Student: How does a nanobody grip a site of helices and strands that mixes greasy side chains with charged ones? The target is a DUF4286 family protein from Porphyromonas gingivalis.

Target sequence: MVLYNITWVTEAAVEETLIDYLRSTFIPSVVSDGSMHSPALHRIEKGAQEEGVSLALHFFADQSTDIDEYWCGPGAKHIATLIGKFGNRVMGFATTMRRIEL

Starting nanobody: QVQLVESGGGLVQPGGSLRLSCAASGFTVKSYFLNWYRQVPGQGLEWVTSILKNGYMLYADSVKGRFTVSRDNPKSTVSLQMNSLKPEDTGVYYCMAVKTFNFQDLHWGQGTQVTVSS

Co-folded model of the target and the binder:
Amino acid sequence: MVLYNITWVTEAAVEETLIDYLRSTFIPSVVSDGSMHSPALHRIEKGAQEEGVSLALHFFADQSTDIDEYWCGPGAKHIATLIGKFGNRVMGFATTMRRIEL
Amino acid sequence: QVQLVESGGGLVQPGGSLRLSCAASGFTVKSYFLNWYRQVPGQGLEWVTSILKNGYMLYADSVKGRFTVSRDNPKSTVSLQMNSLKPEDTGVYYCMAVKTFNFQDLHWGQGTQVTVSS
């Protein structure tokens, strides 16, 4: 199983709008494409003096799924649309992870 | 800086053919995932085809067997040969380049209009 994580960073004033967009548009669109499943969204807890909002959005994919094929091909439009809507008020970066059996 | 400029769009009858071209500058085309997308009237952006960095090609089901994507690394161009065109292929066709799944490197062209009219 492969985990694809996008960490979204934004300001507090944008958080509610970003979460609403992720819930209503981004996540359903990605899942509908069929390569990613089991979405989960978490707020990353920050220290008392830290500002801004960080959200972790997870998707899972089967071991055989090529993450680059999806996100650099048919999935790229979902990222581009989000960036176009939020501009520089939202930053994101992605990592892929493979499970290590314990 | 990455720039992409599409050309070759036009009006064509159903069953006809067109060849789109995308001139790339500011990068080596084989170092990027290269895509064609289309904006269909009244609908969202639809993925059409990709060339992976290793040259492997992916096609949307709706265009398989009719469209062929290719790249010419010395000329820094990406082409889309469109055969057996249908009215539903009408739209603005965009070339897009992305280096990794890091979406900070997404680059779009300005698009070229393709109209398939009976």

Tutor: It has to bury nonpolar surface without stranding polar groups. Every structure and outcome here is predicted, and none is measured. Numbering runs sequentially along each chain, not by an antibody scheme. Each candidate edits the baseline, meaning the best binder so far.

Student: Would F33K/M96F count as affinity-maturing?

Tutor: No, predicted affinity erodes sharply. In the baseline, CDR1's Phe33 rests on target Asp68 and Cys72, while CDR3's Met96 grazes target Cys72 and Ala76. The candidate has no reliable pose. A buried charge or a crowding ring could be responsible.

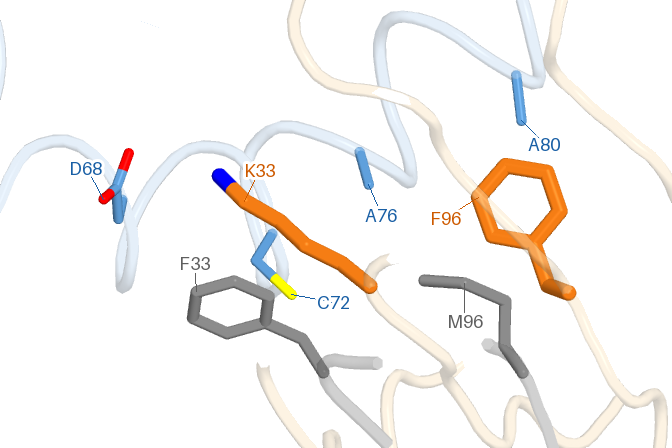
F33K/M96F near target Asp68, Cys72 and Ala76, with old side chains gray, new ones orange and target residues blue. The close-ups each come from a single predicted structure, whose polar contacts are dashed; the description keeps to bonds found in a majority of the models.

Student: True or false: F33W/F103I/L106M costs binding.

Tutor: True, predicted binding is lost. Trp33 adds target Glu69 and Met106 settles against target Ala76 and Ile79. But CDR3's Phe103 spans target Ile6, Trp8, Ile79, Gly92 and Phe93, and isoleucine keeps only Ile79. The pose shifts, and binder Phe101 loses its backbone hydrogen bond to target Tyr4.

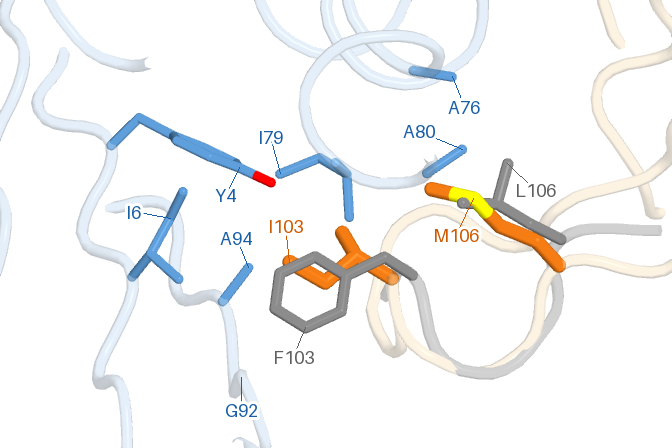
F103I and L106M near target Ile6, Ala76 and Ile79.

Student: F101W/Q104Y, both in CDR3: good idea or bad?

Tutor: Bad idea; modelled binding drops. Phe101 lies against target Tyr4, Ala94, Thr95 and Thr96, whereas tryptophan meets only Trp71 and lacks the Tyr4 hydrogen bond. Tyr104 reaches target Met91, where glutamine has no lasting contact, but that apparently cannot compensate.

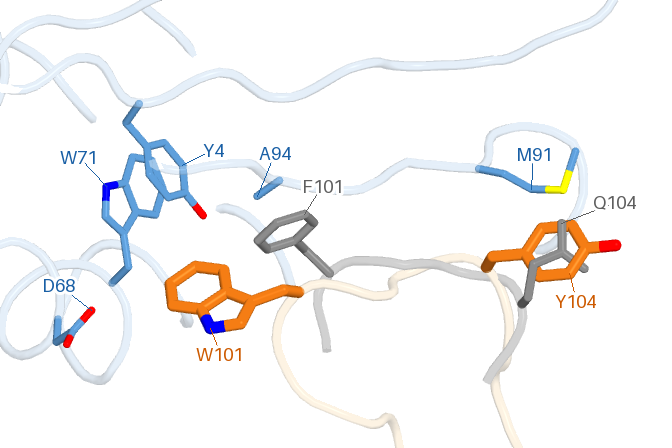
F101W/Q104Y near target Tyr4, Trp71 and Met91.

Student: Does V98I/F101I mature affinity?

Tutor: Yes, computed affinity improves, making this the baseline. In CDR3, Ile98 touches target Cys72 as valine does. Ile101 keeps the Tyr4 bond but trades target Ala94, Thr95 and Thr96 for Asp68 and Cys72. Binder Asn102 gains a hydrogen bond to the backbone of target Ala94, so the loop may sit better.

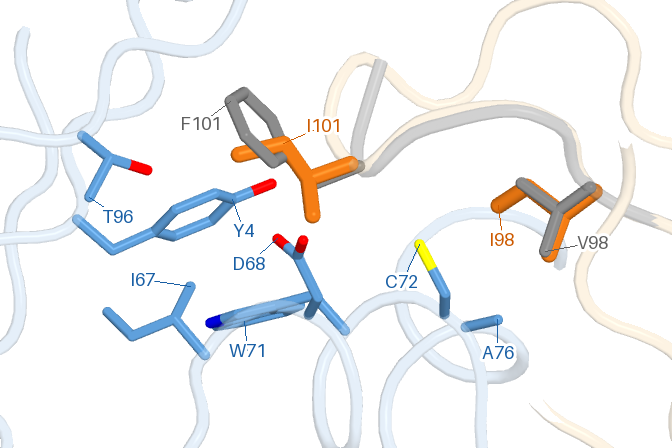
V98I/F101I near target Tyr4, Asp68 and Cys72.

Student: True or false: K30S/Q104I gives up some binding.

Tutor: True, by prediction. Neither position 30 in CDR1 nor 104 in CDR3 holds a steady contact before or after, so the contacts leave this unexplained.

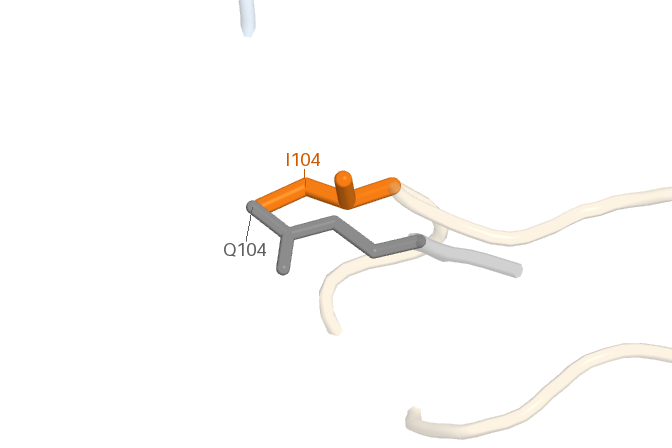
Q104I, with no target residue close enough to draw.

Student: Is N35R/N102P/F103E a good idea?

Tutor: A bad one; expected binding plunges, and no dependable pose emerges. CDR1's Asn35 bonds to the backbone of target Cys72, Asn102 to that of Ala94, and Phe103 fills a greasy patch around target Ile6, Trp8 and Ile79. Glutamate plausibly suits that patch poorly, though arginine's bulk or proline's rigidity could also hurt.

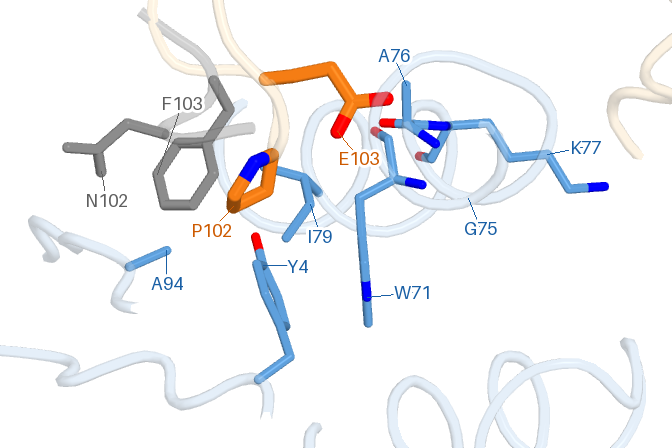
N102P and F103E on the baseline's pose, near target Ile79 and Ala94.

Student: Would Y56R/T100I/N102G be an affinity-maturing change?

Tutor: No, modelled affinity erodes. CDR2's Tyr56 has no steady partner, while arginine forms salt bridges with target Asp66 and Glu69. Ile100 packs against target Asp68 and Cys72, where threonine only brushes Cys72. However, Gly102 lacks asparagine's Ala94 bond, and binder Ile101 lets go of target Tyr4. Those losses may outweigh the gains.

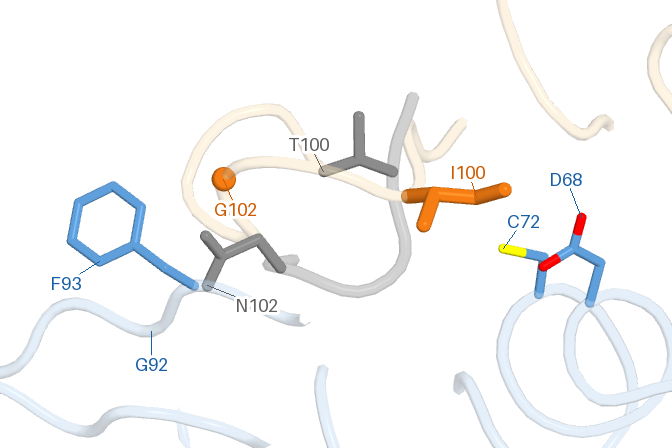
T100I and N102G near target Asp68, Cys72, Gly92 and Phe93.

Student: True or false: N102P/F103L weakens binding.

Tutor: True, and the predicted loss is large. The binder adopts a different pose. Pro102 occupies target Ile6, Trp8 and Ile79, displacing position 103 toward Val90 and Met91. The hydrogen bond to target Ala94 disappears, and proline has no NH to donate.

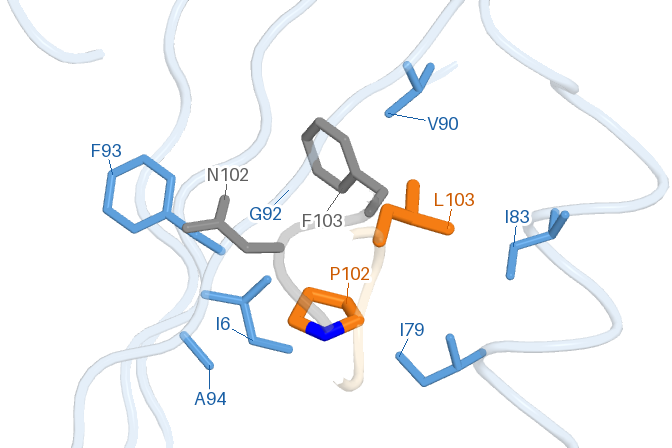
N102P/F103L near target Ile6, Ile79, Val90 and Ala94.

Student: F103G/L106I: good or bad for binding?

Tutor: Bad; computed binding falls. Ile106 touches target Ala80 just as leucine does, but Gly103 only skims target Ile79 and Ile83, and binder Asn102 loses its Ala94 bond. Vacating the greasy patch is the likelier cause.

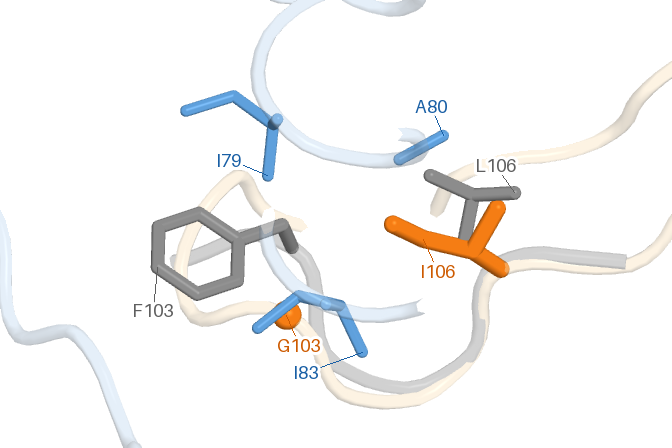
F103G/L106I near target Ile79, Ala80 and Ile83.

Student: Does N102G/Q104I/L106V mature affinity?

Tutor: Yes, predicted affinity rises, and all three edits join the baseline. Gly102 pairs backbone to backbone with target Ala94. Position 104, previously free, pairs likewise with target Gly92 and packs its isoleucine against Ile79, Gly92 and Ala94. Val106 keeps target Ala80, and Phe103 now lies on target Met91 and Phe93.

Student: Yet N102G and Q104I each appear in a losing candidate.

Tutor: They do, with other partners. Together they may let CDR3 run along the target's strand, with Ile104 taking over part of Phe103's patch, but no edit is isolated.

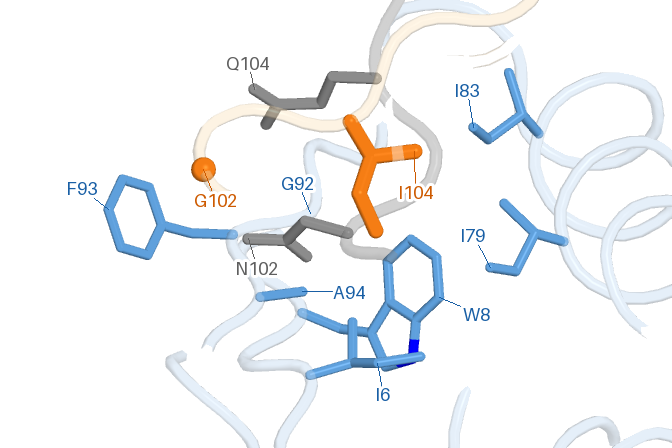
N102G and Q104I near target Ile79, Gly92 and Ala94.

Student: True or false: I104R costs binding.

Tutor: True, heavily so in the model. The pose shifts, and arginine merely grazes target Met91, abandoning isoleucine's packing and its Gly92 bond. This nonpolar spot probably cannot house a long, charged side chain.

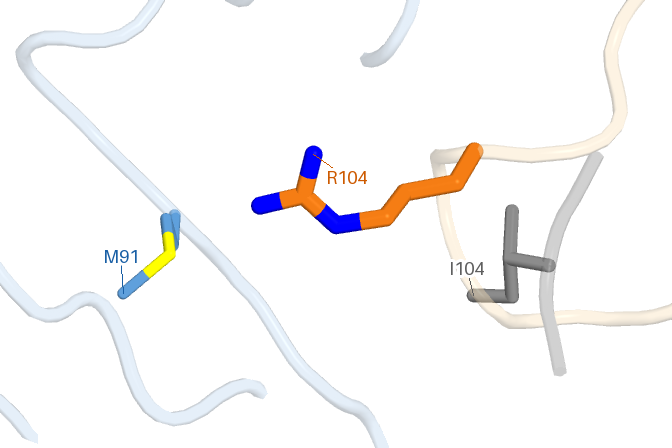
I104R near target Met91.

Student: Is G102M a good idea or a bad one?

Tutor: Bad; predicted binding drops steeply. Methionine touches target Phe93 but forfeits the Ala94 backbone bond, while binder Ile101 and Phe103 lose target Thr95 and Met91 respectively. This loop arrangement seems to need glycine's smallness or flexibility.

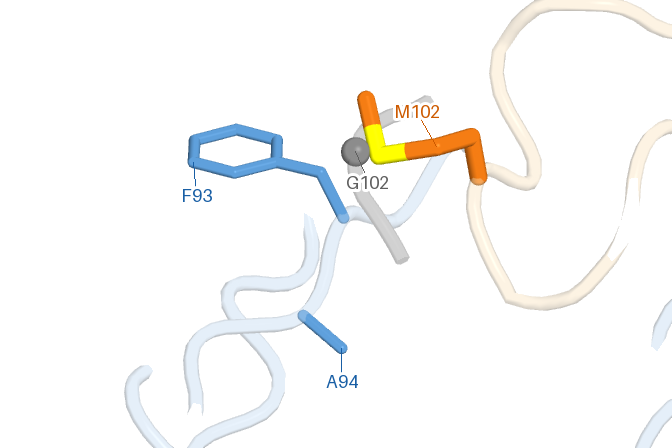
G102M near target Phe93 and Ala94.

Student: Would G102Q/F103I mature affinity?

Tutor: No, computed affinity erodes badly. Gln102 keeps the Ala94 bond and adds target Phe93, so that bond alone is not enough. Ile103 retains Phe93 but loses target Met91. Either edit could carry the cost.

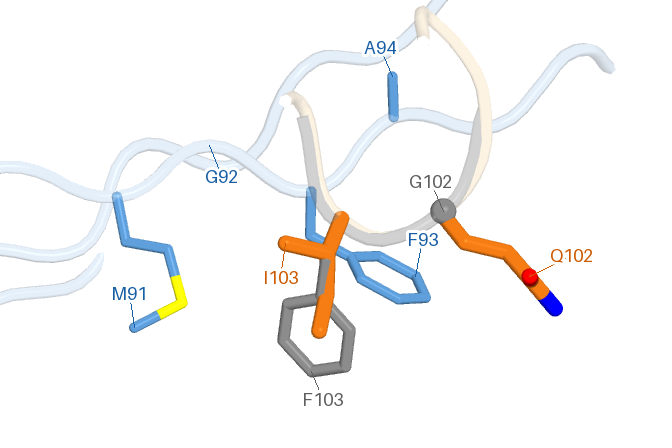
G102Q/F103I near target Met91, Phe93 and Ala94.

Student: True or false: T100H/F103Q sacrifices binding.

Tutor: True, much predicted binding goes. Thr100 now bonds through its backbone to target Tyr4 and touches Trp71; histidine hydrogen-bonds to both. But Gln103 loses target Met91, and binder Ile101 leaves Tyr4 and Thr95. The extra polar contact apparently cannot repay the lost packing.

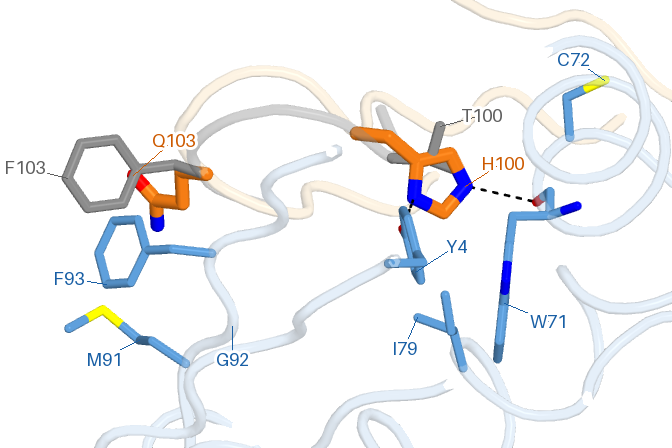
T100H/F103Q near target Tyr4, Trp71, Met91 and Phe93.

Student: N35Y/L58N: good idea or bad?

Tutor: Bad idea; modelled binding tumbles. Tyr35 preserves the bond to target Cys72, but CDR2's Asn58 drops leucine's contact with target Glu69. Framework Tyr37 loses its bonds to the backbone of target Gly73 and Lys77, and framework Trp47 leaves Gly73. The larger ring may pry the framework away, despite some added CDR3 packing.

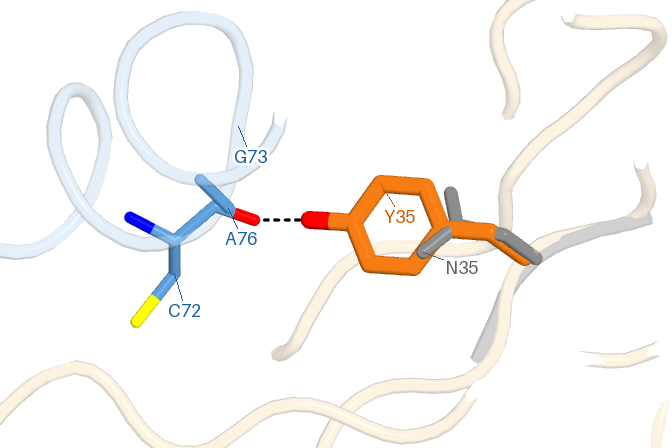
N35Y near target Cys72, Gly73 and Ala76.

Student: Is G102R affinity-maturing?

Tutor: No, expected affinity falls sharply. Like methionine, arginine touches target Phe93 and loses the Ala94 bond. The pose also shifts, breaking binder Asn35's bond to target Cys72 and Tyr37's bonds to Gly73 and Lys77. A side chain here seems able to disturb the wider interface.

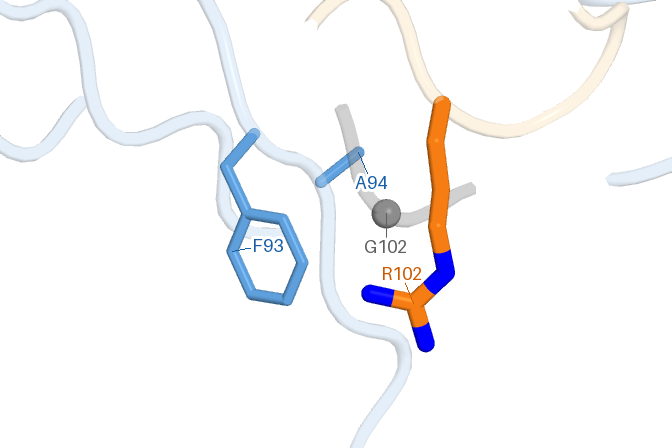
G102R near target Phe93 and Ala94.

Student: True or false: Y56R/T100I costs binding.

Tutor: False; it gains predicted binding and becomes the baseline. Tyr56 only brushes target Glu69, while arginine forms a salt bridge with it. Ile100 keeps the Tyr4 bond and Trp71 contact and adds target Cys72, and binder Ile104 reaches target Ile6. The same pair loses earlier alongside N102G, so its value probably depends on how CDR3 sits.

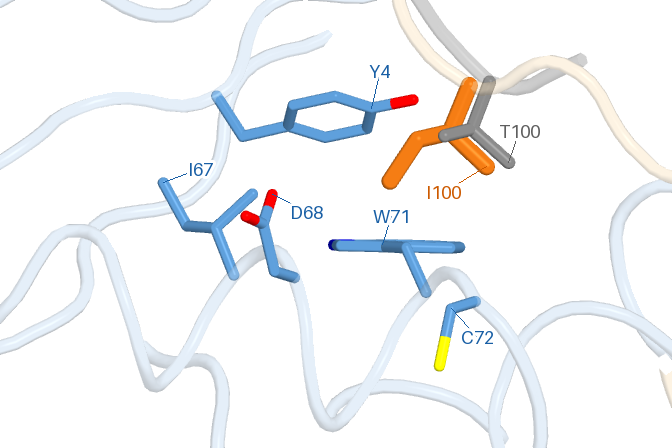
T100I near target Tyr4, Trp71 and Cys72.

Student: F33A: good or bad for binding?

Tutor: Good; computed affinity rises, and the edit is kept. Alanine touches target Cys72 just as phenylalanine does, so the contacts don't explain the gain. Relief of crowding is one possibility.

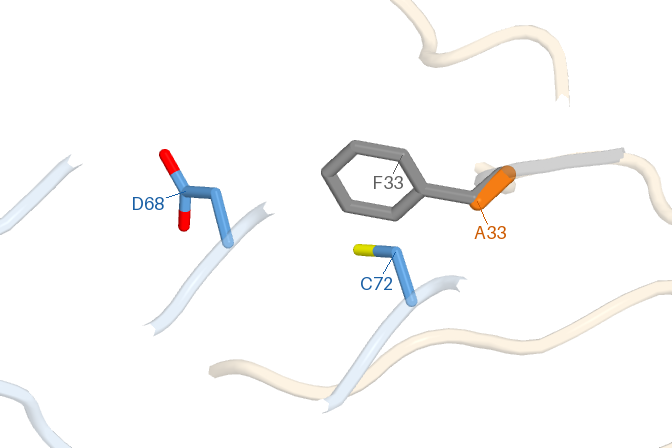
F33A near target Asp68 and Cys72.

Student: Which design comes out best overall?

Tutor: That one, carrying F33A/Y56R/V98I/T100I/F101I/N102G/Q104I/L106V. It is predicted to bind far better than the start, with a confidently modelled interface.

Final nanobody: QVQLVESGGGLVQPGGSLRLSCAASGFTVKSYALNWYRQVPGQGLEWVTSILKNGRMLYADSVKGRFTVSRDNPKSTVSLQMNSLKPEDTGVYYCMAIKIIGFIDVHWGQGTQVTVSS

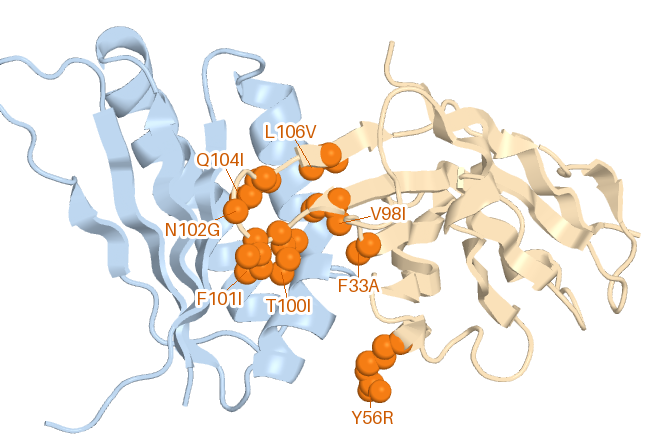
The final complex, with the target pale blue, the binder pale orange and side chains that differ from the start as orange spheres.

Student: So what does this target want from a binder?

Tutor: The predictions favor a CDR3 that pairs with the target's strand, through Gly102 to Ala94 and Ile104 to Gly92. Around that, they favor nonpolar side chains: Phe103 on target Met91 and Phe93, and branched aliphatic ones at binder positions 98, 100, 101, 104 and 106, covering target Tyr4, Ile6, Trp71, Cys72, Ile79 and Ala80. Most of these arrive in groups, so individual credit is uncertain.

Elsewhere they favor a small residue at binder position 33, arginine at 56 facing target Glu69, and keeping binder Asn35, Tyr37, Leu45 and Trp47 against the target's Cys72 to Lys77 stretch. Avoid long side chains at 102 and arginine at 104. Be wary of bulk at 35 and of replacing Phe103, since every candidate with either fares worse, though always alongside other edits.